# Recognizing a Loop Between Two Helices: A Minibinder on a tRNA Synthetase Chain

The target is the putative phenylalanyl-tRNA synthetase beta chain from Entamoeba histolytica, possibly a single domain of it. The binder is a 94-residue helical minibinder.

Target sequence: MPTISCDSKYLFKLIGKEFTEKEFDEVCFQYGIELDDVVEEEGKTIYKIEVGANRYDLLCVEGIAICLKTFLKMREFPKYTVKSV

Starting binder sequence: PFFMIYMIRYMIDAVQNASDEEERYVMEEIHEMLEELEEEEEEFDFEEIAYLRVLIKMFQHGTENPGDIFKILRRLAYLLYLAENDGFNINEEN

Co-folded model of the target and the binder:
């Protein structure tokens, strides 16, 4: 299982939302990826995320972010239309 | 938004229509095109750059693993779905 090292600030900026470690771990679990570790490197918080090797779209931080952003949008927004006009 | 959706659709069409003999060539041409686009990253917004980098990584994998064309097509279709939902999701419906 590949493990992707993600700078948390960049990752959260790409997703468009900031997370605590606990919140992000829950999101990963719901989506089906694994937050393996959170480490501090040179003043940066790095999230180590394990993904499926056949998920070619998740093999970089940008891919993880795009997929999670869309997943979270679908989870948070109603699928039905509110009244327009 | 529309540029990345257009690019992904273009890539799906190119990969899907490649003959067995052309598959590696098409993967290499697309990968090279994507790298050239990344050199012009100032032309793209933050989200477009993210999609571009994902596509670069995917096609790099495709050139290193000949015969994975159906896996690449499936992931391109998924990325198209994501891009369409990110840029044109239901919160913009009337």
């Amino acid at each position: 299982m590949p493990t992707i090292s993600c700078d948390s600030k960049y990752l959260f900026k790409l997703i468009g939302k900031e997370f605590t470690e606990k919140e992000f771990d829950e999101v990963c679990f719901q989506y089906g990826i694994e937050l393996d570790d959170v480490v501090e490197e040179e003043g940066k918080t790095i999230y180590k995320i394990e993904v499926g090797a056949n998920r070619y779209d998740l093999l970089c931080v940008e891919g993880i972010a795009i997929c999670l952003k869309t997943f979270l949008k679908m989870r948070e927004f109603p699928k039905y239309t509110v009244k327009s006009v | 938004p529309f540029f990345m959706i257009y690019m992904i659709r273009y890539m799906i069409d190119a990969v899907q229509n490649a003959s067995d003999e052309e598959e590696r060539y098409v993967m290499e041409e697309i990968h090279e095109m994507l790298e050239e686009l990344e050199e012009e990253e100032e032309e793209f917004d933050f989200e477009e750059i993210a999609y571009l980098r994902v596509l670069i990584k995917m096609f790099q994998h495709g050139t290193e693993n000949p015969g994975d064309i159906f896996k690449i097509l499936r992931r391109l279709a998924y990325l198209l779905y994501l891009a369409e939902n990110d840029g044109f999701n239901i919160n913009e419906e009337n």

Every structure and every binding outcome described here was computed by a model; none was measured in a laboratory.

## The site

The target offers three neighboring surfaces. One is a helical patch made of Y10, K13 and L14. The second is a loop running from N54 to C60, in which Y56 and D57 stand out. The third is a helical stretch from E62 to M74, with I66, C67 and T70 as its less charged part and K69 and K73 as its positive charges.

The starting binder met these surfaces with its helices 3 and 4. On helix 3, the binder's F46 lay over the Y10 patch, E47 paired with the target's K69, and R53 paired with E62. Further along, K57, M58 and H61 covered the target's loop. On helix 4, R75 and Y78 approached the same loop, while L82 rested against I66 and T70.

## The binder's C-terminal tail and the target's loop

The first variant carried N89K, in the loop after helix 4. It ranked worse than the parent, the starting design, which was therefore kept. N89 had only grazed the target's K73, and the model could not place K89 reliably. A likely reason is charge: lysine brought a second positive group toward K73.

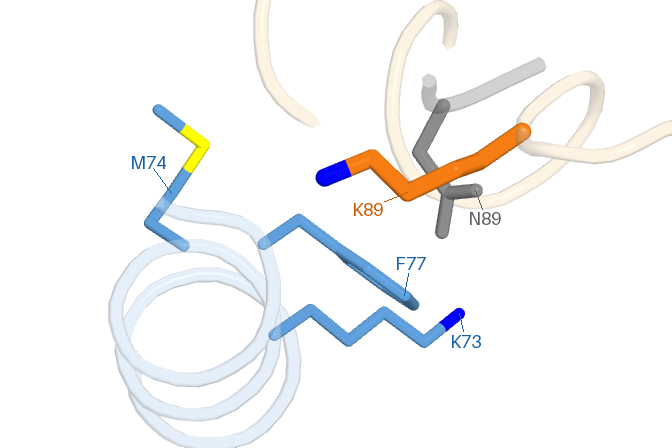
Close-up of N89K near the target's K73, M74 and F77, with the old side chain gray, the new one orange and the target's residues blue. In every panel, a dashed line is a polar contact in that particular model; only those that persist from model to model count as bonds in the text.

Next came Y78H, on the face of helix 4 that looks toward the target's loop. The predicted result was about level with the parent, and the mutation was not carried forward. Y78 had lain against the target's D57, which H78 only brushed. Nearby, the binder's H61 gained contact with L59 but lost its hydrogen bond to Y56, and R75 moved against R55. These small gains and losses may have offset one another.

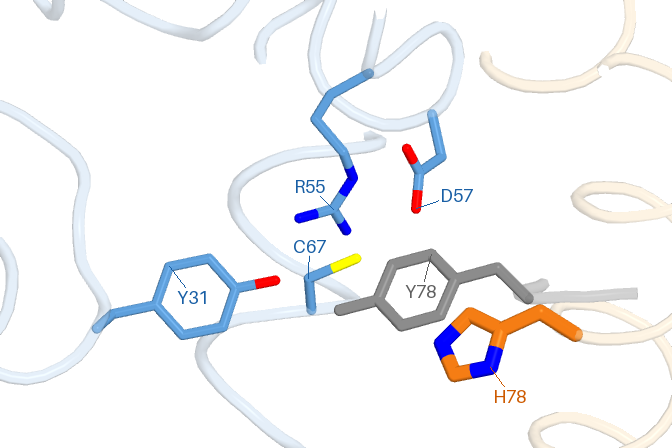
Close-up of Y78H beside the target's Y31, R55, D57 and C67.

A double variant then changed the end of the chain: E93W and N94L. It was inferior by the score, so the parent stood. Neither original residue had a lasting contact with the target, and neither replacement could be placed with confidence. The contacts do not explain the predicted loss, and the two mutations cannot be separated.

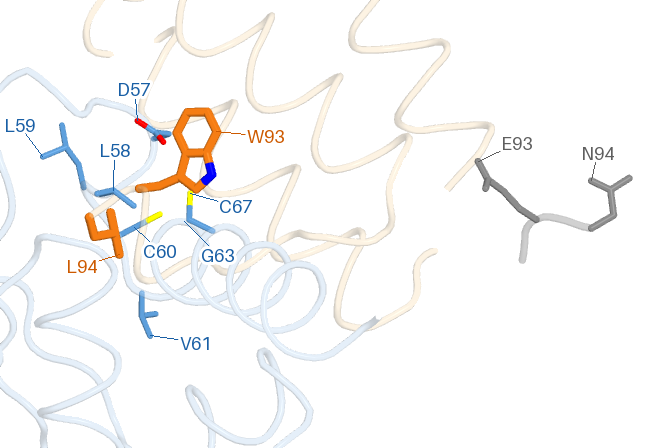
Close-up of E93W and N94L laid onto the earlier pose, with the target's D57, L58, L59, C60, V61, G63 and C67.

On helix 3, K57G was tried alone. The change was predicted to hurt, and K57 was retained. In the parent, the lysine side chain lay along the target's L59. Glycine has no side chain to cover that leucine, which probably contributed to the loss; the variant's own pose was too uncertain to show more.

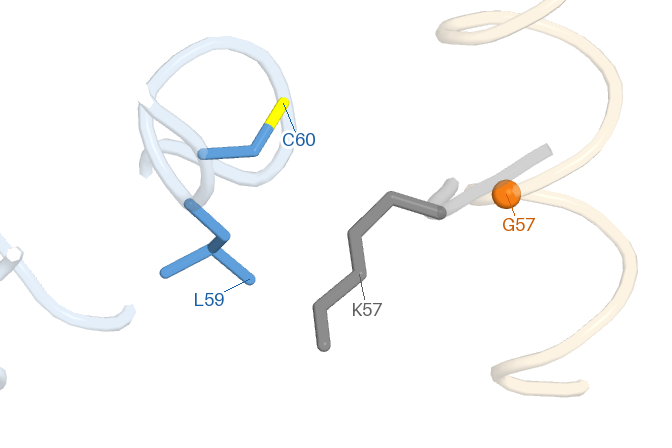
Close-up of K57G laid onto the earlier pose, with the target's L59 and C60.

## The Y10 patch and the Y56–D57 loop

F46I addressed the other end of helix 3. Its predicted rank was essentially unchanged, and the parent kept F46. The phenylalanine had touched the target's Y10, K13 and L14; isoleucine still reached K13 and L14 but not Y10. The binder's H61 also lost its hydrogen bond to Y56. Isoleucine is still bulky and hydrophobic, which may be why so little changed.

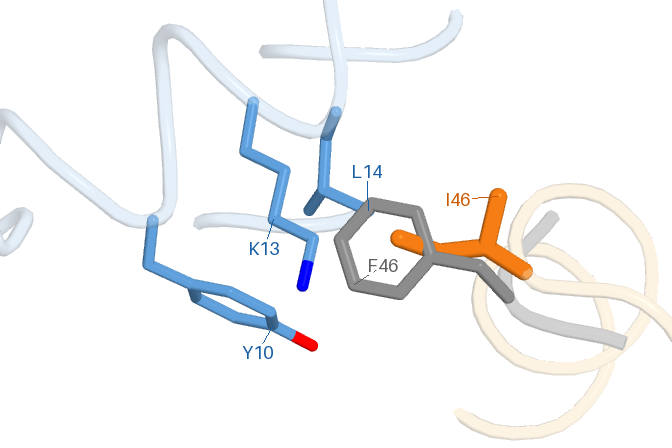
Close-up of F46I over the target's Y10, K13 and L14.

The next variant was R75S, on helix 4. It brought a large predicted gain and became the new parent. R75 had formed a salt bridge with the target's D57 and lain against Y56 and D57, but it also sat close to the like-charged R55. S75 gave up the salt bridge, kept contact with Y56 and made a hydrogen bond to that residue's backbone. The binder's H61 again exchanged its hydrogen bond to Y56 for contact with L59. Removing a positive charge from beside R55 may have helped.

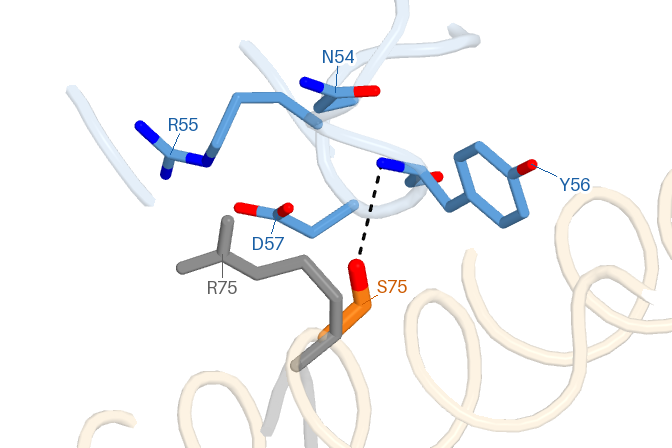
Close-up of R75S at the target's N54, R55, Y56 and D57.

V54A and I90E were then introduced together. The pair scored about the same as the parent and was set aside. V54, on helix 3, had touched the target's D57, C60, E62 and G63, whereas A54 touched only E62. I90, in the tail, had no steady contact before or after. Elsewhere, the binder's A50 reached I66, and Y78 and L79 reached D57, while M58 lost D57. The new contacts may have compensated for those lost at position 54.

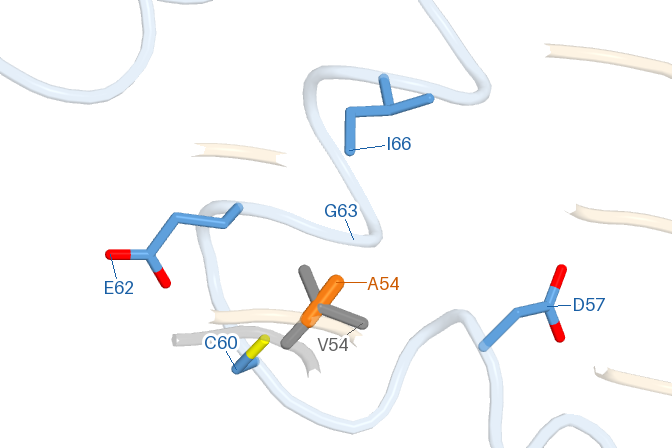
Close-up of V54A near the target's D57, C60, E62, G63 and I66.

Position 78 was revisited with Y78R, now in the background containing S75. This variant ranked better by prediction, and R78 was carried forward. Y78 had been resting against the target's R55. R78 kept that contact and added a salt bridge with D57, despite bringing a like charge near R55. The new pairing with an acid is a plausible source of the gain, and it suggests that closeness to R55 alone does not rule out a positive side chain.

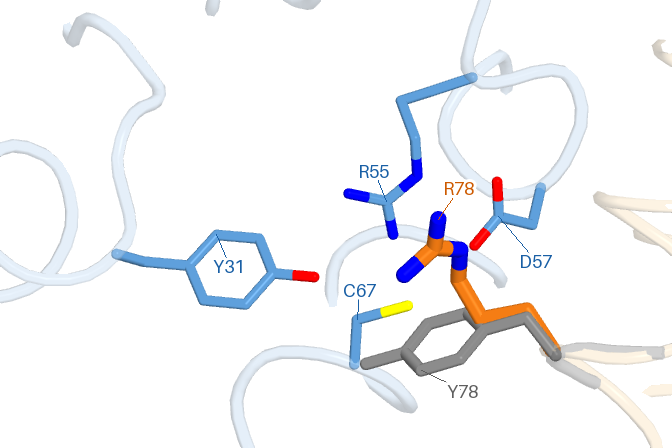
Close-up of Y78R beside the target's Y31, R55, D57 and C67.

Two aromatic replacements followed on helix 4: K71F and S75W. Together they were predicted to be far worse, and the parent was unchanged. K71 had touched the target's N54 and Y56; F71 kept only Y56. W75 gained contact with R55 and D57, stayed against Y56, and moved its hydrogen bond from the backbone of Y56 to that of N54. Meanwhile, the binder's R78 lost its contact with R55. The bulk of tryptophan may have disturbed the neighboring fit, but the pair does not show which mutation did the damage.

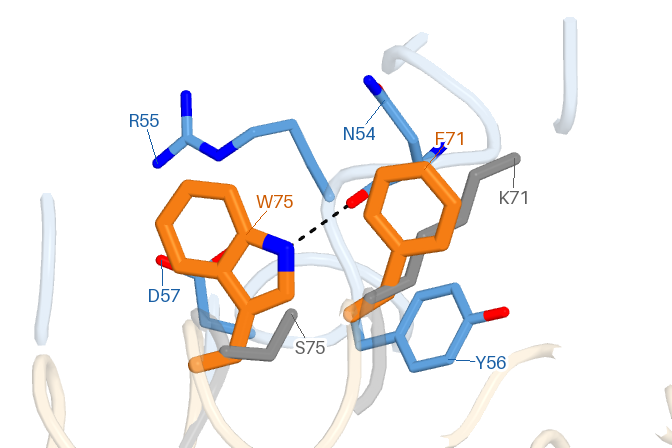
Close-up of S75W and K71F around the target's N54, R55, Y56 and D57.

M58Q tested the helix 3 side of the same loop. The predicted loss was large, and M58 stayed. Methionine had rested against the target's Y56 and D57, while the glutamine variant had no dependable pose. Glutamine is similar in length but much more polar, so lost hydrophobic contact with Y56 is a reasonable explanation.

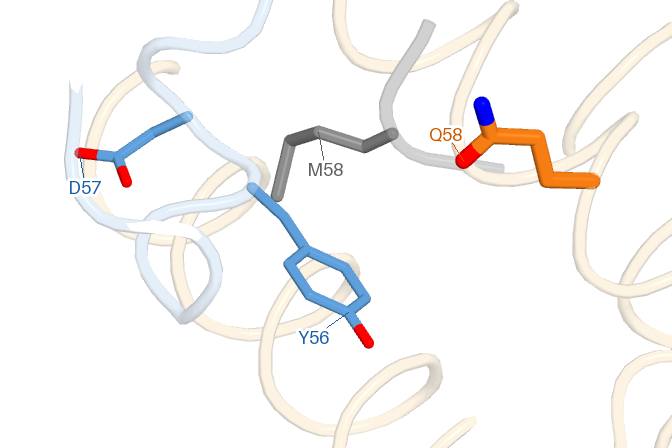
Close-up of M58Q laid onto the earlier pose, with the target's Y56 and D57.

## The I66–T70 face and the helix 3 anchors

F46A and L82K were combined in one variant. It fell far below the parent in the predicted ranking, and neither mutation was kept. F46 had covered the target's Y10, K13 and L14, and L82 had covered I66, C67 and T70. With both changed, the model no longer gave a trustworthy pose. Two hydrophobic contacts were put at risk at once, one by shrinking the side chain and one by charging it, so their separate costs remain unknown.

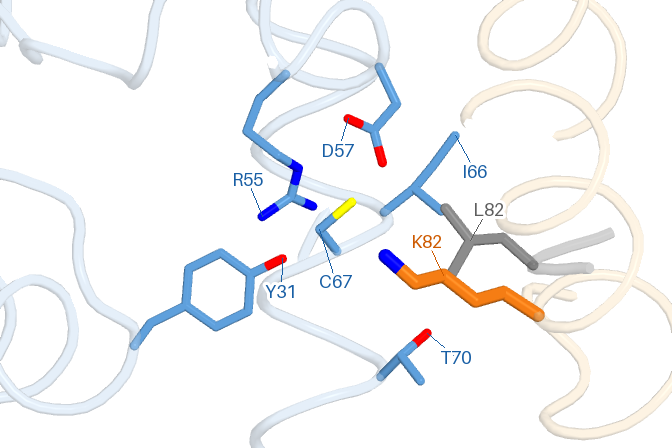
Close-up of L82K near the target's Y31, R55, D57, I66, C67 and T70.

L82A was next paired with I90E. This variant, too, was expected to bind much less well, and the parent remained in place. L82 had the same three target neighbors as before, and I90 had lightly touched K69. Neither replacement could be placed reliably. Less hydrophobic cover is one possible cause, but the pairing leaves the responsibility open.

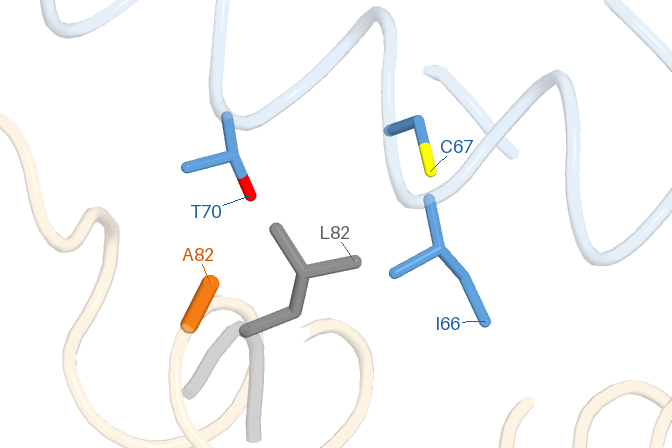
Close-up of L82A laid onto the earlier pose, with the target's I66, C67 and T70.

The same L82A was then joined to E92N instead. Here a predicted gain followed, and both mutations entered the new parent. A82 only skimmed I66 and T70, and N92 lost the slight contact that E92 had made with K73. In return, the binder's S75 formed a hydrogen bond to D57, L79 touched D57, and Y81 touched T70. The smaller alanine may have let its neighbors settle closer. Since the previous variant shared L82A and the same parent, the effect of this mutation clearly depended on its companion.

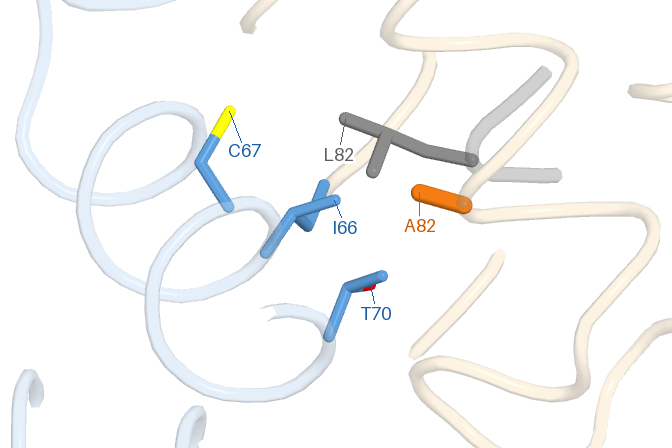
Close-up of L82A near the target's I66, C67 and T70.

F46Y and K57M were tried together on helix 3. The pair ranked far worse by prediction and was not adopted. F46 had lain over Y10, K13 and L14, and K57 over L59 and C60; neither new side chain had a reliable position. Tyrosine adds a polar hydroxyl, and methionine removes a positive charge, but the result does not tell which change mattered.

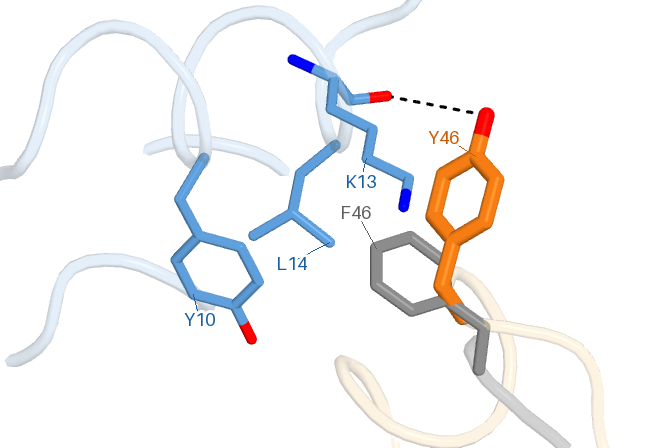
Close-up of F46Y near the target's Y10, K13 and L14.

V54A returned, this time with T63L. The variant was superior by the score, and both mutations were carried forward. As before, A54 kept contact with the target's E62 and gave up D57, C60 and G63. Position 63, near the end of helix 3, had no steady target contact with either residue. The contacts therefore do not account for the predicted gain, and it cannot be assigned to one mutation.

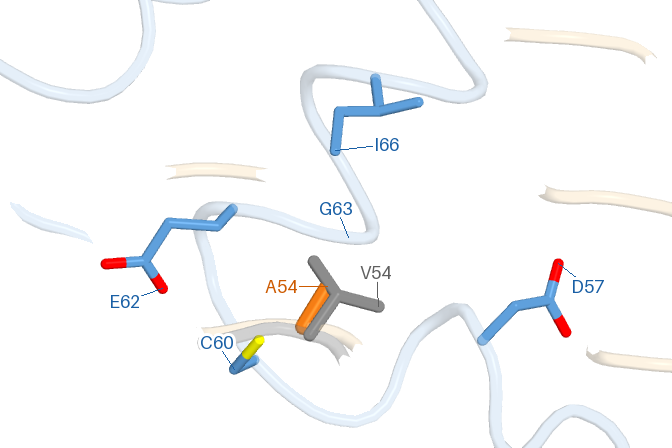
Close-up of V54A near the target's D57, C60, E62, G63 and I66.

## Helix 4's outer edge and the K69 salt bridge

Y81F and N89E formed the next pair. Their predicted standing was level with the parent, which was retained. Y81 had touched the target's T70; F81 touched both T70 and M74. N89 had no steady contact, and neither did E89. Both residues at position 81 are aromatic, which may explain the small effect there.

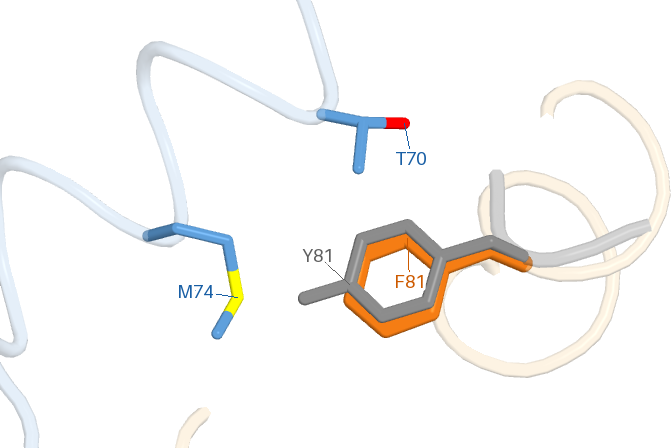
Close-up of Y81F near the target's T70 and M74.

D13S lay on helix 1, away from the interface. No meaningful predicted change resulted, and D13 remained. Neither aspartate nor serine had a lasting contact with the target, which fits the neutral outcome.

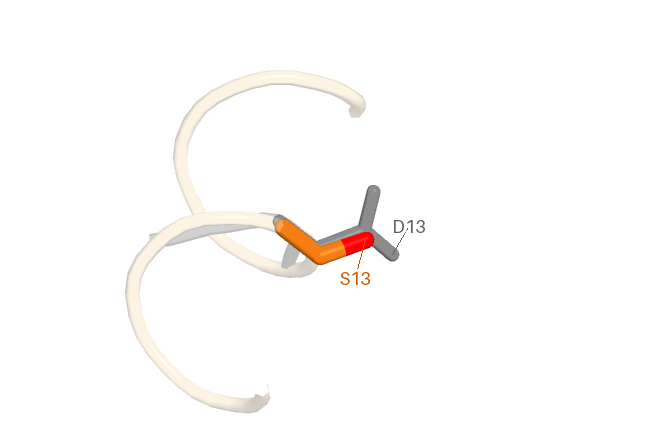
Close-up of D13S, with no target residue close enough to be drawn.

Finally, E47D shortened an acidic side chain on helix 3. It was predicted to be far worse, and E47 was kept. Both acids formed a salt bridge with the target's K69. However, the binder's K57 left L59 and paired with E62 instead. Aspartate's shorter reach may have shifted the fit, though the preserved salt bridge leaves the size of the loss largely unexplained.

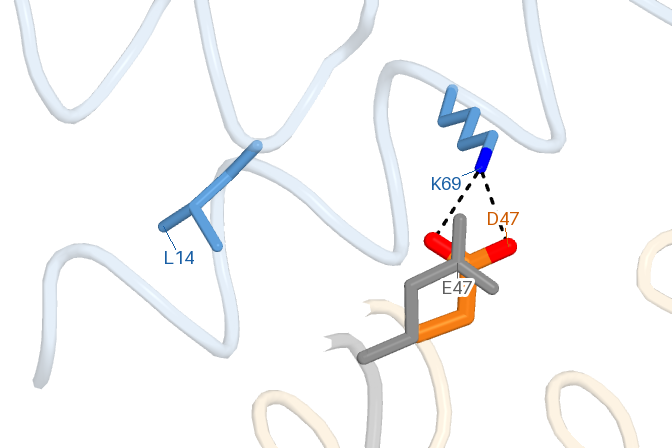
Close-up of E47D near the target's L14 and K69.

## The final interface

The best design was the parent of that last variant. It differed from the start by V54A, T63L, R75S, Y78R, L82A and E92N, and its predicted gain over the start was large.

Final binder sequence: PFFMIYMIRYMIDAVQNASDEEERYVMEEIHEMLEELEEEEEEFDFEEIAYLRALIKMFQHGLENPGDIFKILRSLARLLYAAENDGFNINNEN

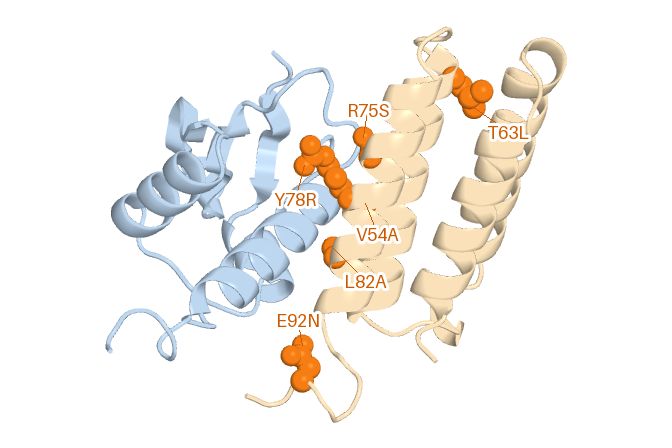
The whole final complex, with the target pale blue, the binder pale orange and the side chains that differ from the start shown as orange spheres.

## What this target wants from a binder

The predictions favor a hydrophobic side chain at binder position 46, over the target's Y10, K13 and L14. Phenylalanine served well and isoleucine about equally; alanine and tyrosine appeared only in pairs that failed badly by prediction, so the case against them is suggestive.

Against the target's loop, they favor methionine at 58 to cover Y56 and D57, and lysine rather than glycine at 57 to cover L59. At 75, small, polar serine is preferred to arginine; tryptophan looked unfavorable, but only alongside K71F. At 78, arginine can pair with D57 and was predicted to improve on tyrosine, whereas histidine, tried in an earlier background, merely matched it.

Along the E62–M74 stretch, glutamate at 47 is favored over aspartate opposite K69, even though both can form the salt bridge. An aromatic residue at 81 suits T70. Alanine is acceptable at 54 and can work at 82, but its predicted effect at both positions varied with the accompanying mutation or background. R53, which pairs with E62 in the final model, was never varied, so its importance is untested.

The predictions advise against adding a positive charge at 89, near K73, and against the combined tryptophan and leucine at the chain's end. More broadly, they favor keeping hydrophobic cover on the Y10 patch and Y56, matching charges to D57, E62 and K69, and judging each mutation by its fit with its neighbors as well as by its own contacts.